Substitutions at the interface between a nanobody and a bacterial acetyltransferase

Target, a bacterial acetyltransferase: MLYDFVNFYLDKPGAEIVIGDRTYINRRTEIMCKQSVVIGSDCAISWDVVITDTDYHQITGLDANGSVMNDDAKPVRIGNHVWIGCRAIILKGVTIGSGAIVAAGSVVTKDVPAGTLVAGVPAKVVKHDVHWT

Starting nanobody (VHH) binder: DVQLVESGGGLVQAGGSLRLSCAASGFTFSDFMMYWGRQAPGKGREWVSGISSDGGGKAYASSVKGRFTISRDNAKNTLYLQMNNLKPEDTALYYCARRDEHDKDYLYWGQGTQVTVSS

Backbone model:
């Protein structure tokens, strides 16, 4: 159940957010959606979290292979039974596997495997096979 | 004063459709994101859907995605919820809502319109 309202920023026609059953999202958390953000069921998302599928400004140039960087919005996918600690930031294109824990204050720039704890800036896996209630 | 008045509820058989309306007044409707919520008997309040101020971006609870469509007509200051393929578990009092401009934890709610889905 959403606390009396996460601030949804739905920037473009066709932008869409889907949130699963029994997921709660605490005060002042923002979901910035240019394309797609999907959050599963039974998640606990704490206060002052930012979830964004976009940087809002394009970053241009070449990647390490000399290819043109693609800086468009990239969908965010959060599985079931995910705990996201307060003040965490989930960046575009990230998939968070079910049962994962994102420690408070972390900046998640890459996918998080299911059932792991990640922490830091940028977030890194620090524990495997975690559980929470 | 912010006023939200829901209508269009009723009794419908499973598999049926209803269209809810929410007439808004007392504020500049086109400046605000709008929401639908519902409360079933014996259960807590549940968020259903949200729509951006211009109507282009939409958010849904997974239990209604693909069956319900939120929309708005800013010229008529009216919010809509098209409910298709209704199920008995959709039985609830349905409310539209707007977030307070200054206290983001506050919502203005309508009185609600009852939807009852029989099997």
């Amino acid at each position: 159940m959403l606390y009396d309202f996460v601030n949804f920023y739905l920037d473009k026609p066709g932008a869409e957010i889907v949130i699963g059953d029994r997921t709660y999202i605490n005060r002042r958390t923002e979901i910035m959606c240019k394309q797609s953000v999907v959050i599963g069921s039974d998640c606990a998302i704490s206060w002052d979290v930012v979830i964004t599928d976009t940087d809002y400004h394009q970053i241009t140039g070449l990647d390490a292979n000399g290819s043109v960087m693609n800086d468009d919005a990239k969908p965010v996918r959060i599985g079931n039974h995910v705990w996201i600690g307060c003040r965490a930031i989930i960046l575009k294109g990230v998939t968070i596997g079910s049962g994962a824990i994102v420690a408070a204050g972390s900046v998640v720039t890459k996918d998080v495997p299911a059932g792991t704890l990640v922490a830091g800036v940028p977030a890194k896996v620090v524990k495997h096979d975690v559980h929470w209630t | 004063d912010v006023q939200l008045v829901e209508s269009g509820g009723g009794l419908v058989q499973a598999g049926g459709s209803l269209r809810l309306s929410c007439a808004a007044s007392g504020f500049t409707f086109s400046d605000f994101m709008m929401y639908w919520g519902r409360q079933a008997p014996g259960k807590g309040r549940e968020w259903v859907s949200g729509i951006s101020s211009d109507g282009g971006g939409k958010a849904y609870a997974s239990s209604v995605k693909g069956r319900f469509t939120i929309s708005r007509d800013n010229a008529k200051n009216t919010l809509y919820l098209q409910m298709n393929n209704l199920k008995p578990e959709d039985t609830a009092l349905y409310y539209c809502a707007r977030r307070d401009e200054h206290d983001k934890d506050y919502l203005y709610w309508g009185q609600g319109t009852q939807v009852t889905v029989s099997s």

The site lay in the target's N-terminal loops and strands, from Met1 to Asp21. Binder Gly56, Lys58, Tyr60 and Ser62, in CDR2 and the adjoining framework, paired through backbone hydrogen bonds with the target stretch from Gly14 to Ile19. Binder Trp47 covered target Leu2, Phe5, Phe8 and Ile19, while CDR1 met target Phe8 and CDR3 lay near target Asp4 to Val6.

Every effect on binding described here came from a computed assessment of a modelled structure, and none was measured. Numbering is sequential along each chain and follows no antibody scheme. All substitutions were in the binder, and each variant was compared with the parent sequence, the best design up to that point.

Variant 1 changed methionine 33 to isoleucine, glycine 56 to glutamine, glycine 57 to tryptophan and leucine 107 to lysine. The modelled interface deteriorated sharply, and the binder could not be placed reliably. Gly56 had bonded to target Gly14, and Gly57 had sat beside target Leu10, Lys12 and Ala15, where large side chains may not fit.

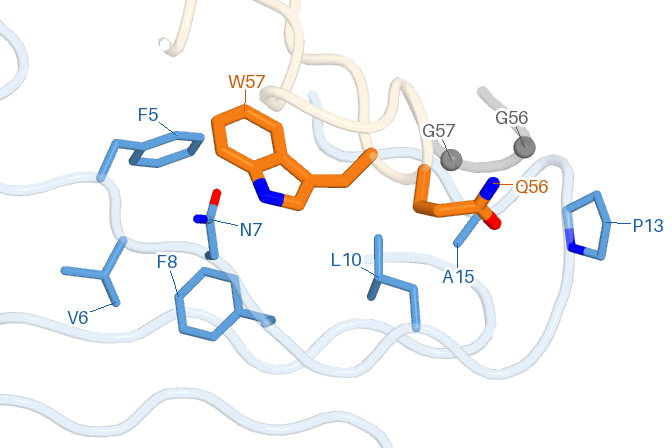
Glycine 57 to tryptophan and glycine 56 to glutamine near target Leu10, Pro13 and Ala15, with old side chains gray, new ones orange and target residues blue. In every panel, a dashed line is a polar contact in that particular model; the text goes by what most predictions agree on, which may be fewer bonds.

Variant 2 changed methionine 33 to tyrosine and arginine 99 to lysine. The predicted effect was positive, and both were carried forward. Tyr33 kept methionine's contact with target Phe8, extended it to Tyr9 and Leu10, and hydrogen-bonded to the Leu10 backbone, as suits a ring tipped with a hydroxyl. Arg99 had bonded to the target backbone from Asp4 to Val6, whereas Lys99 bonded to Val6 and Asn7. Either substitution could have supplied the gain.

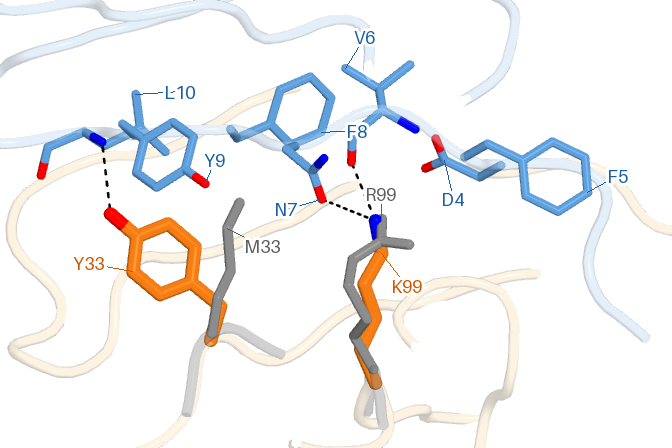
Arginine 99 to lysine and methionine 33 to tyrosine, with target Asp4 through Leu10.

In variant 3, lysine 99 to glutamate and aspartate 105 to leucine had a negative predicted effect. Glutamate, unable to donate lysine's hydrogen bonds, lost touch with target Val6 and Asn7. Leu105 still lay against target Phe5 but gave up the salt bridge to target Arg27, and binder Tyr33 no longer rested on target Leu10.

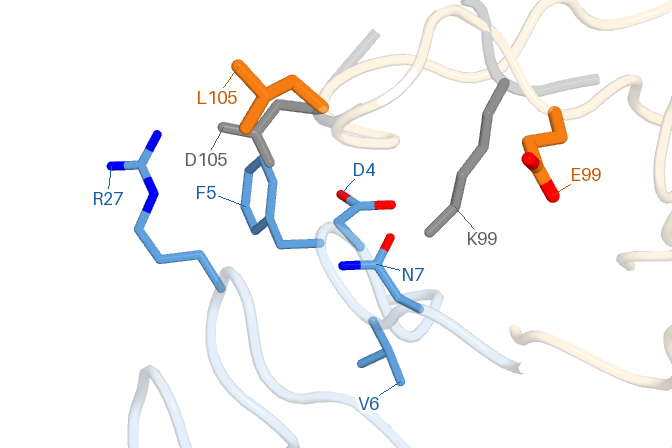
Aspartate 105 to leucine and lysine 99 to glutamate, with target Phe5, Val6, Asn7 and Arg27.

Variant 4 combined aspartate 105 to glycine with tyrosine 106 to lysine. The modelled interface improved, making this the parent sequence. Gly105 formed a backbone hydrogen bond with target Phe5, perhaps through added flexibility, and the salt bridge to target Arg27 proved dispensable. Lys106 grazed target Asp4 and Phe5, where tyrosine had made no lasting contact. Binder Arg45 gained contact with target Leu2, while binder Tyr33 and Ala59 lost theirs with target Phe8.

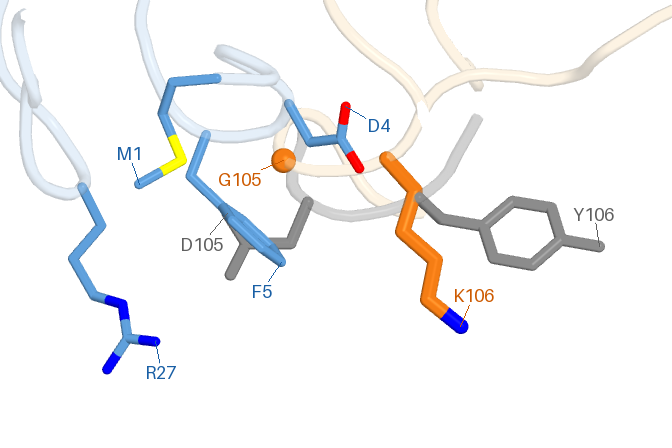
Aspartate 105 to glycine and tyrosine 106 to lysine, with target Asp4, Phe5 and Arg27.

For variant 5, glycine 56 to alanine and lysine 104 to proline, the predicted effect was strongly negative. Ala56 kept the bond to target Gly14, and Pro104 lost only a faint contact with target Asp4. However, binder Gly105 lost its bond to target Phe5, and binder Tyr33 its packing against target Leu10. Both substitutions restrict the backbone and may have strained their loops.

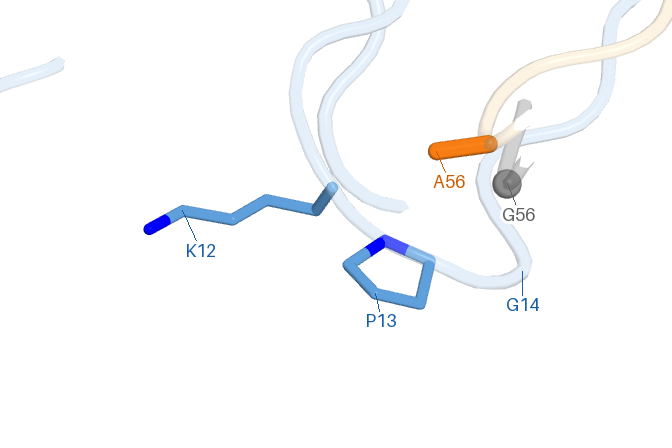
Glycine 56 to alanine, with target Lys12, Pro13 and Gly14.

Variant 6 changed tyrosine 33 to methionine, glycine 56 to threonine, glycine 57 to tyrosine and lysine 106 to arginine. A severe deterioration of the modelled interface followed, leaving no dependable complex. Methionine could not supply the hydroxyl that had bonded to target Leu10, and CDR2 may again have been crowded.

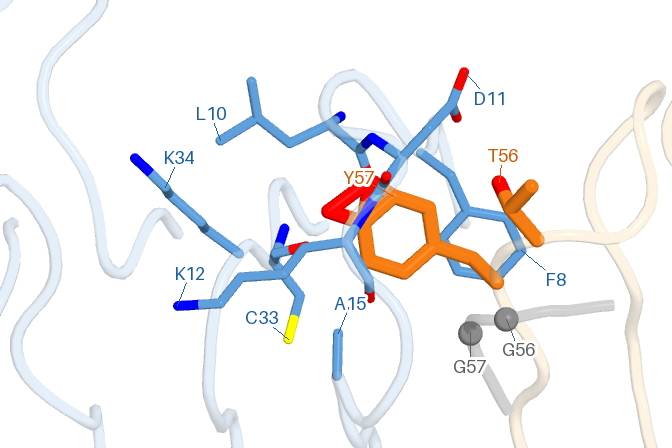
Glycine 57 to tyrosine and glycine 56 to threonine, with target Leu10, Asp11, Lys12 and Ala15.

Variant 7 changed serine 52 to alanine, serine 53 to aspartate, aspartate 54 to serine and lysine 104 to arginine. The modelled interface improved, and all four entered the parent sequence. Ala52 settled against target Leu10, which serine had only brushed, plausibly a better nonpolar match. Positions 53 and 54 stayed off the target, Arg104 skimmed target Asp4 and Phe5, and binder Gly105 lost its bond to Phe5. The contacts therefore explained the gain only in part.

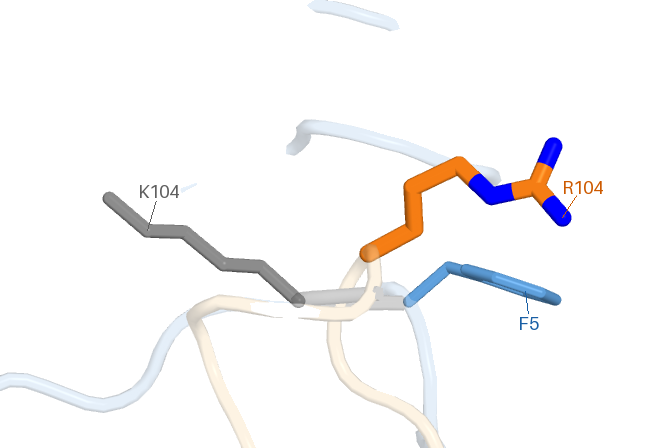
Lysine 104 to arginine, with target Phe5.

Variant 8 carried tyrosine 33 to valine, arginine 104 to leucine, glycine 105 to alanine and leucine 107 to isoleucine. Its predicted effect was markedly negative. The short Val33 met target Phe8 but lost tyrosine's hold on Leu10. Positions 104 and 105 remained peripheral, and Ile107 added target Phe5 to its contact with Asp4. New backbone bonds from binder Tyr35 and Lys99 apparently did not offset the losses, which included binder Arg45 and Trp47 contacts with the target's N terminus.

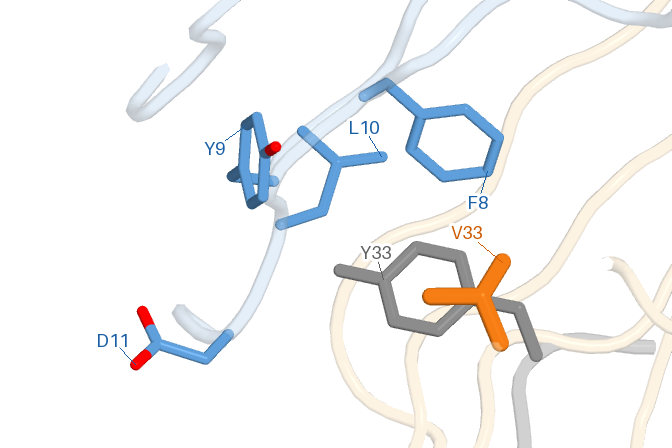
Tyrosine 33 to valine, with target Phe8 through Asp11.

Variant 9 changed tyrosine 33 to isoleucine, glycine 57 to alanine, alanine 59 to tryptophan and glycine 105 to histidine. The modelled interface deteriorated greatly, and the binder's position became uncertain. Ala59 had fitted against target Ile17 amid the paired backbones, which a bulky indole could have forced apart.

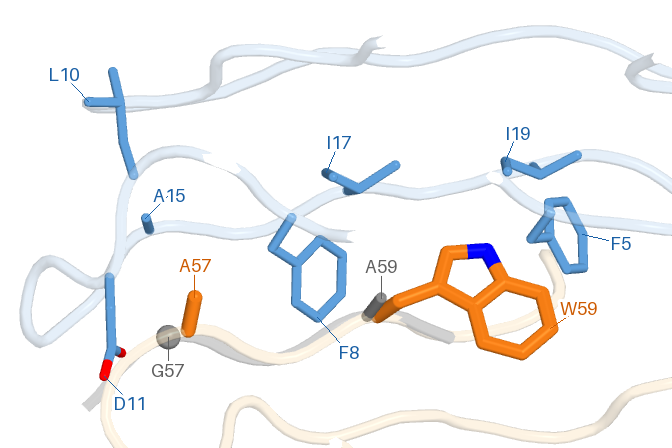
Alanine 59 to tryptophan and glycine 57 to alanine, with target Phe8, Leu10, Ala15 and Ile17.

In variant 10, tyrosine 33 to isoleucine, tyrosine 35 to leucine, glycine 57 to valine and alanine 59 to valine had a large negative predicted effect. No trustworthy arrangement emerged. The rings that had met target Leu10 and Phe8 were gone, and branched valines may have been too wide beside target Ala15 and Ile17.

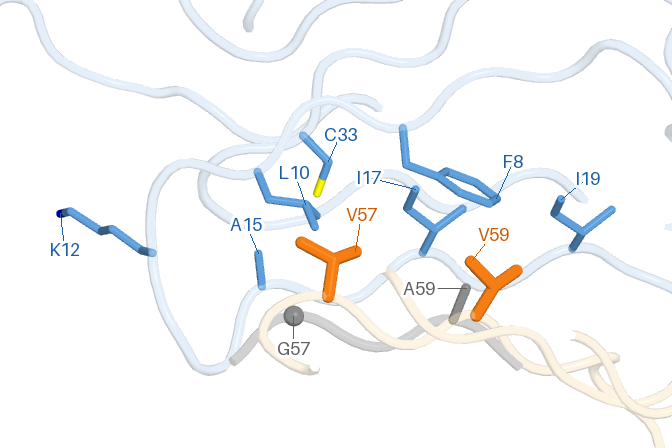
Glycine 57 to valine and alanine 59 to valine, with target Phe8, Leu10, Ala15 and Ile17.

Variant 11 changed glycine 57 to arginine and alanine 59 to arginine. The modelled interface deteriorated steeply, with no reliable placement of the binder. Long, charged side chains probably suited neither the space nor the largely nonpolar surface around target Leu10, Ala15 and Ile17.

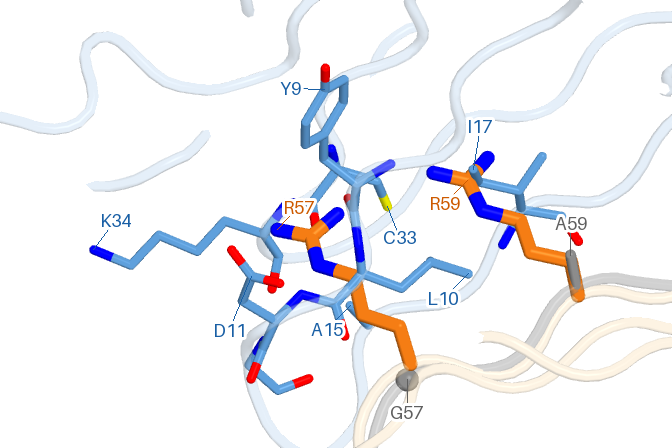
Alanine 59 to arginine and glycine 57 to arginine, laid onto the parent's pose, with target Leu10, Lys12, Ala15 and Ile17.

With glycine 56 to threonine and leucine 107 to alanine, variant 12 had a strongly negative predicted effect. Thr56 touched target Pro13 in place of the backbone bond to Gly14, and the smaller Ala107 scarcely reached target Asp4. Binder Arg45 and Trp47 lost contacts at the target's N terminus, and binder Glu46 approached the like-charged target Asp21, suggesting a wider shift.

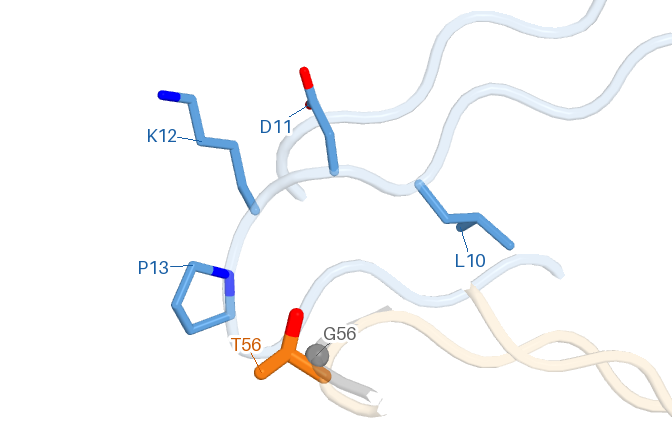
Glycine 56 to threonine, with target Leu10 through Pro13.

Variant 13 changed tyrosine 35 to phenylalanine and glycine 57 to leucine, and the modelled interface deteriorated substantially. Unlike glycine, Leu57 engaged target Phe8, Tyr9, Asp11, Ala15, Ile17 and Cys33. Yet Phe35 retained little contact with target Phe8, and binder Tyr33 left target Leu10 to bond with the Phe8 backbone. The leucine seemed to gain its contacts by displacing more useful ones.

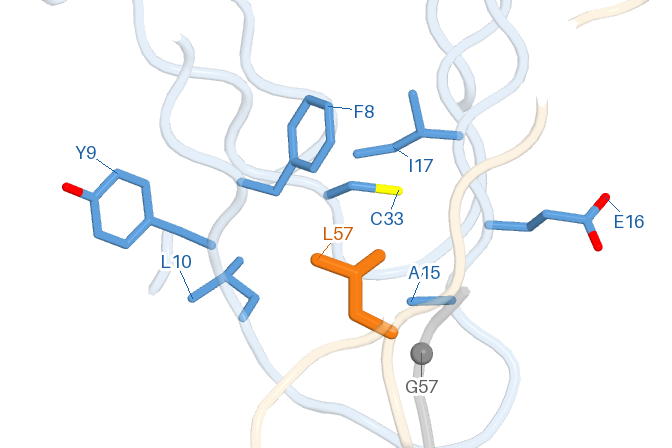
Glycine 57 to leucine, with target Phe8, Tyr9, Ala15, Ile17 and Cys33.

Variant 14 paired tyrosine 33 to glutamate with histidine 102 to isoleucine. The predicted effect was heavily negative. Glu33 lost the packing and hydrogen bond at target Leu10, keeping only glancing contacts. Position 102 had no stable contact before or after, so removal of the tyrosine was the likelier cause.

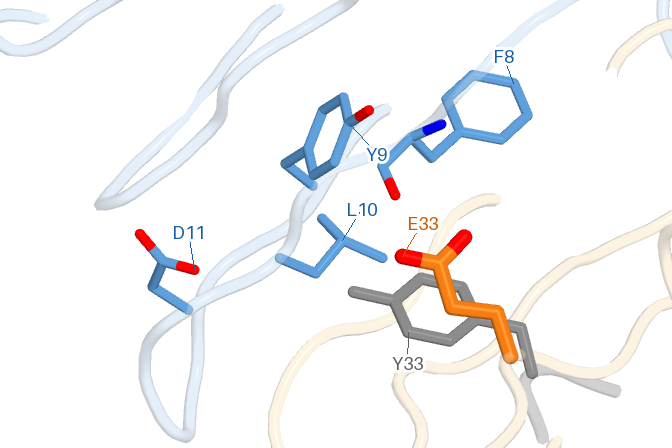
Tyrosine 33 to glutamate, with target Phe8 through Asp11.

Variant 15 changed alanine 52 to tryptophan, glycine 56 to leucine, alanine 59 to tyrosine and arginine 104 to isoleucine. The modelled interface deteriorated severely, and no convincing complex formed. The small CDR2 residues had lain against target Leu10, Gly14 and Ile17, so their bulky replacements probably blocked close approach.

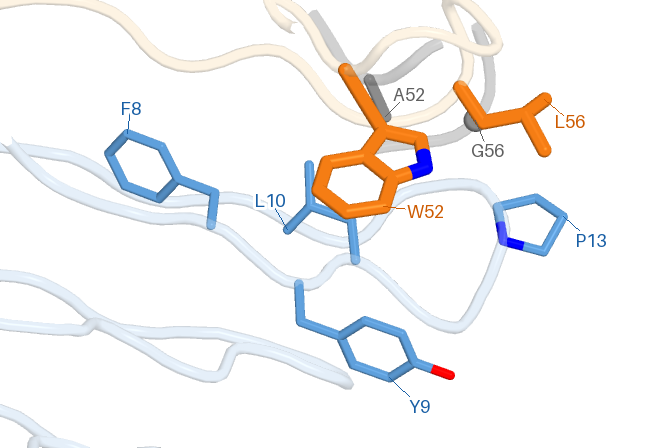
Alanine 52 to tryptophan and glycine 56 to leucine, with target Phe8, Tyr9, Leu10 and Pro13.

Variant 7 was the best design overall, with a confidently predicted interface far better than the starting one. It had accumulated Tyr33, Ala52, Asp53, Ser54, Lys99, Arg104, Gly105 and Lys106.

Final sequence: DVQLVESGGGLVQAGGSLRLSCAASGFTFSDFYMYWGRQAPGKGREWVSGIADSGGGKAYASSVKGRFTISRDNAKNTLYLQMNNLKPEDTALYYCARKDEHDRGKLYWGQGTQVTVSS

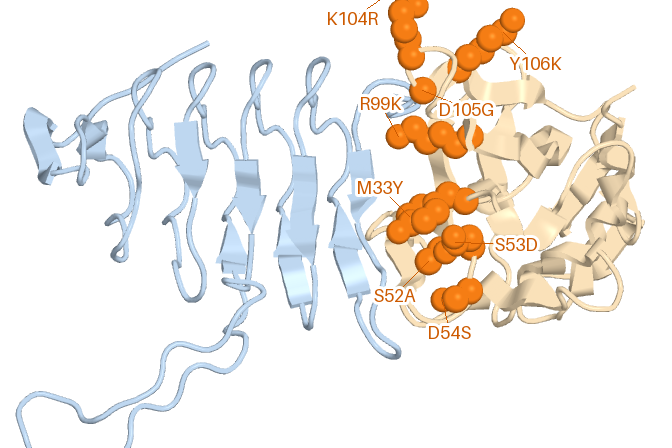
The final complex, with the target pale blue, the binder pale orange and side chains that differ from the start as orange spheres.

The predictions favored a binder whose Gly56, Lys58, Tyr60 and Ser62 paired with the target backbone from Gly14 to Ile19, with glycine at 57 and alanine at 52 and 59 apparently allowing a close fit. They also favored binder Tyr33 for packing and hydrogen bonding at target Leu10, Tyr35 against target Phe8, a donor such as Lys99 for the target Val6 backbone, and Leu107 beside target Asp4. In the binder's unvaried framework, Arg45, Trp47 and Trp109 gathered around target Leu2, and Lys65 formed a salt bridge with target Glu16.

The predictions disfavored variants that enlarged binder position 56, 57 or 59, replaced Tyr33 or Tyr35, or put an acid at 99. Because substitutions always came in combination, these preferences remain inferences about the individual positions.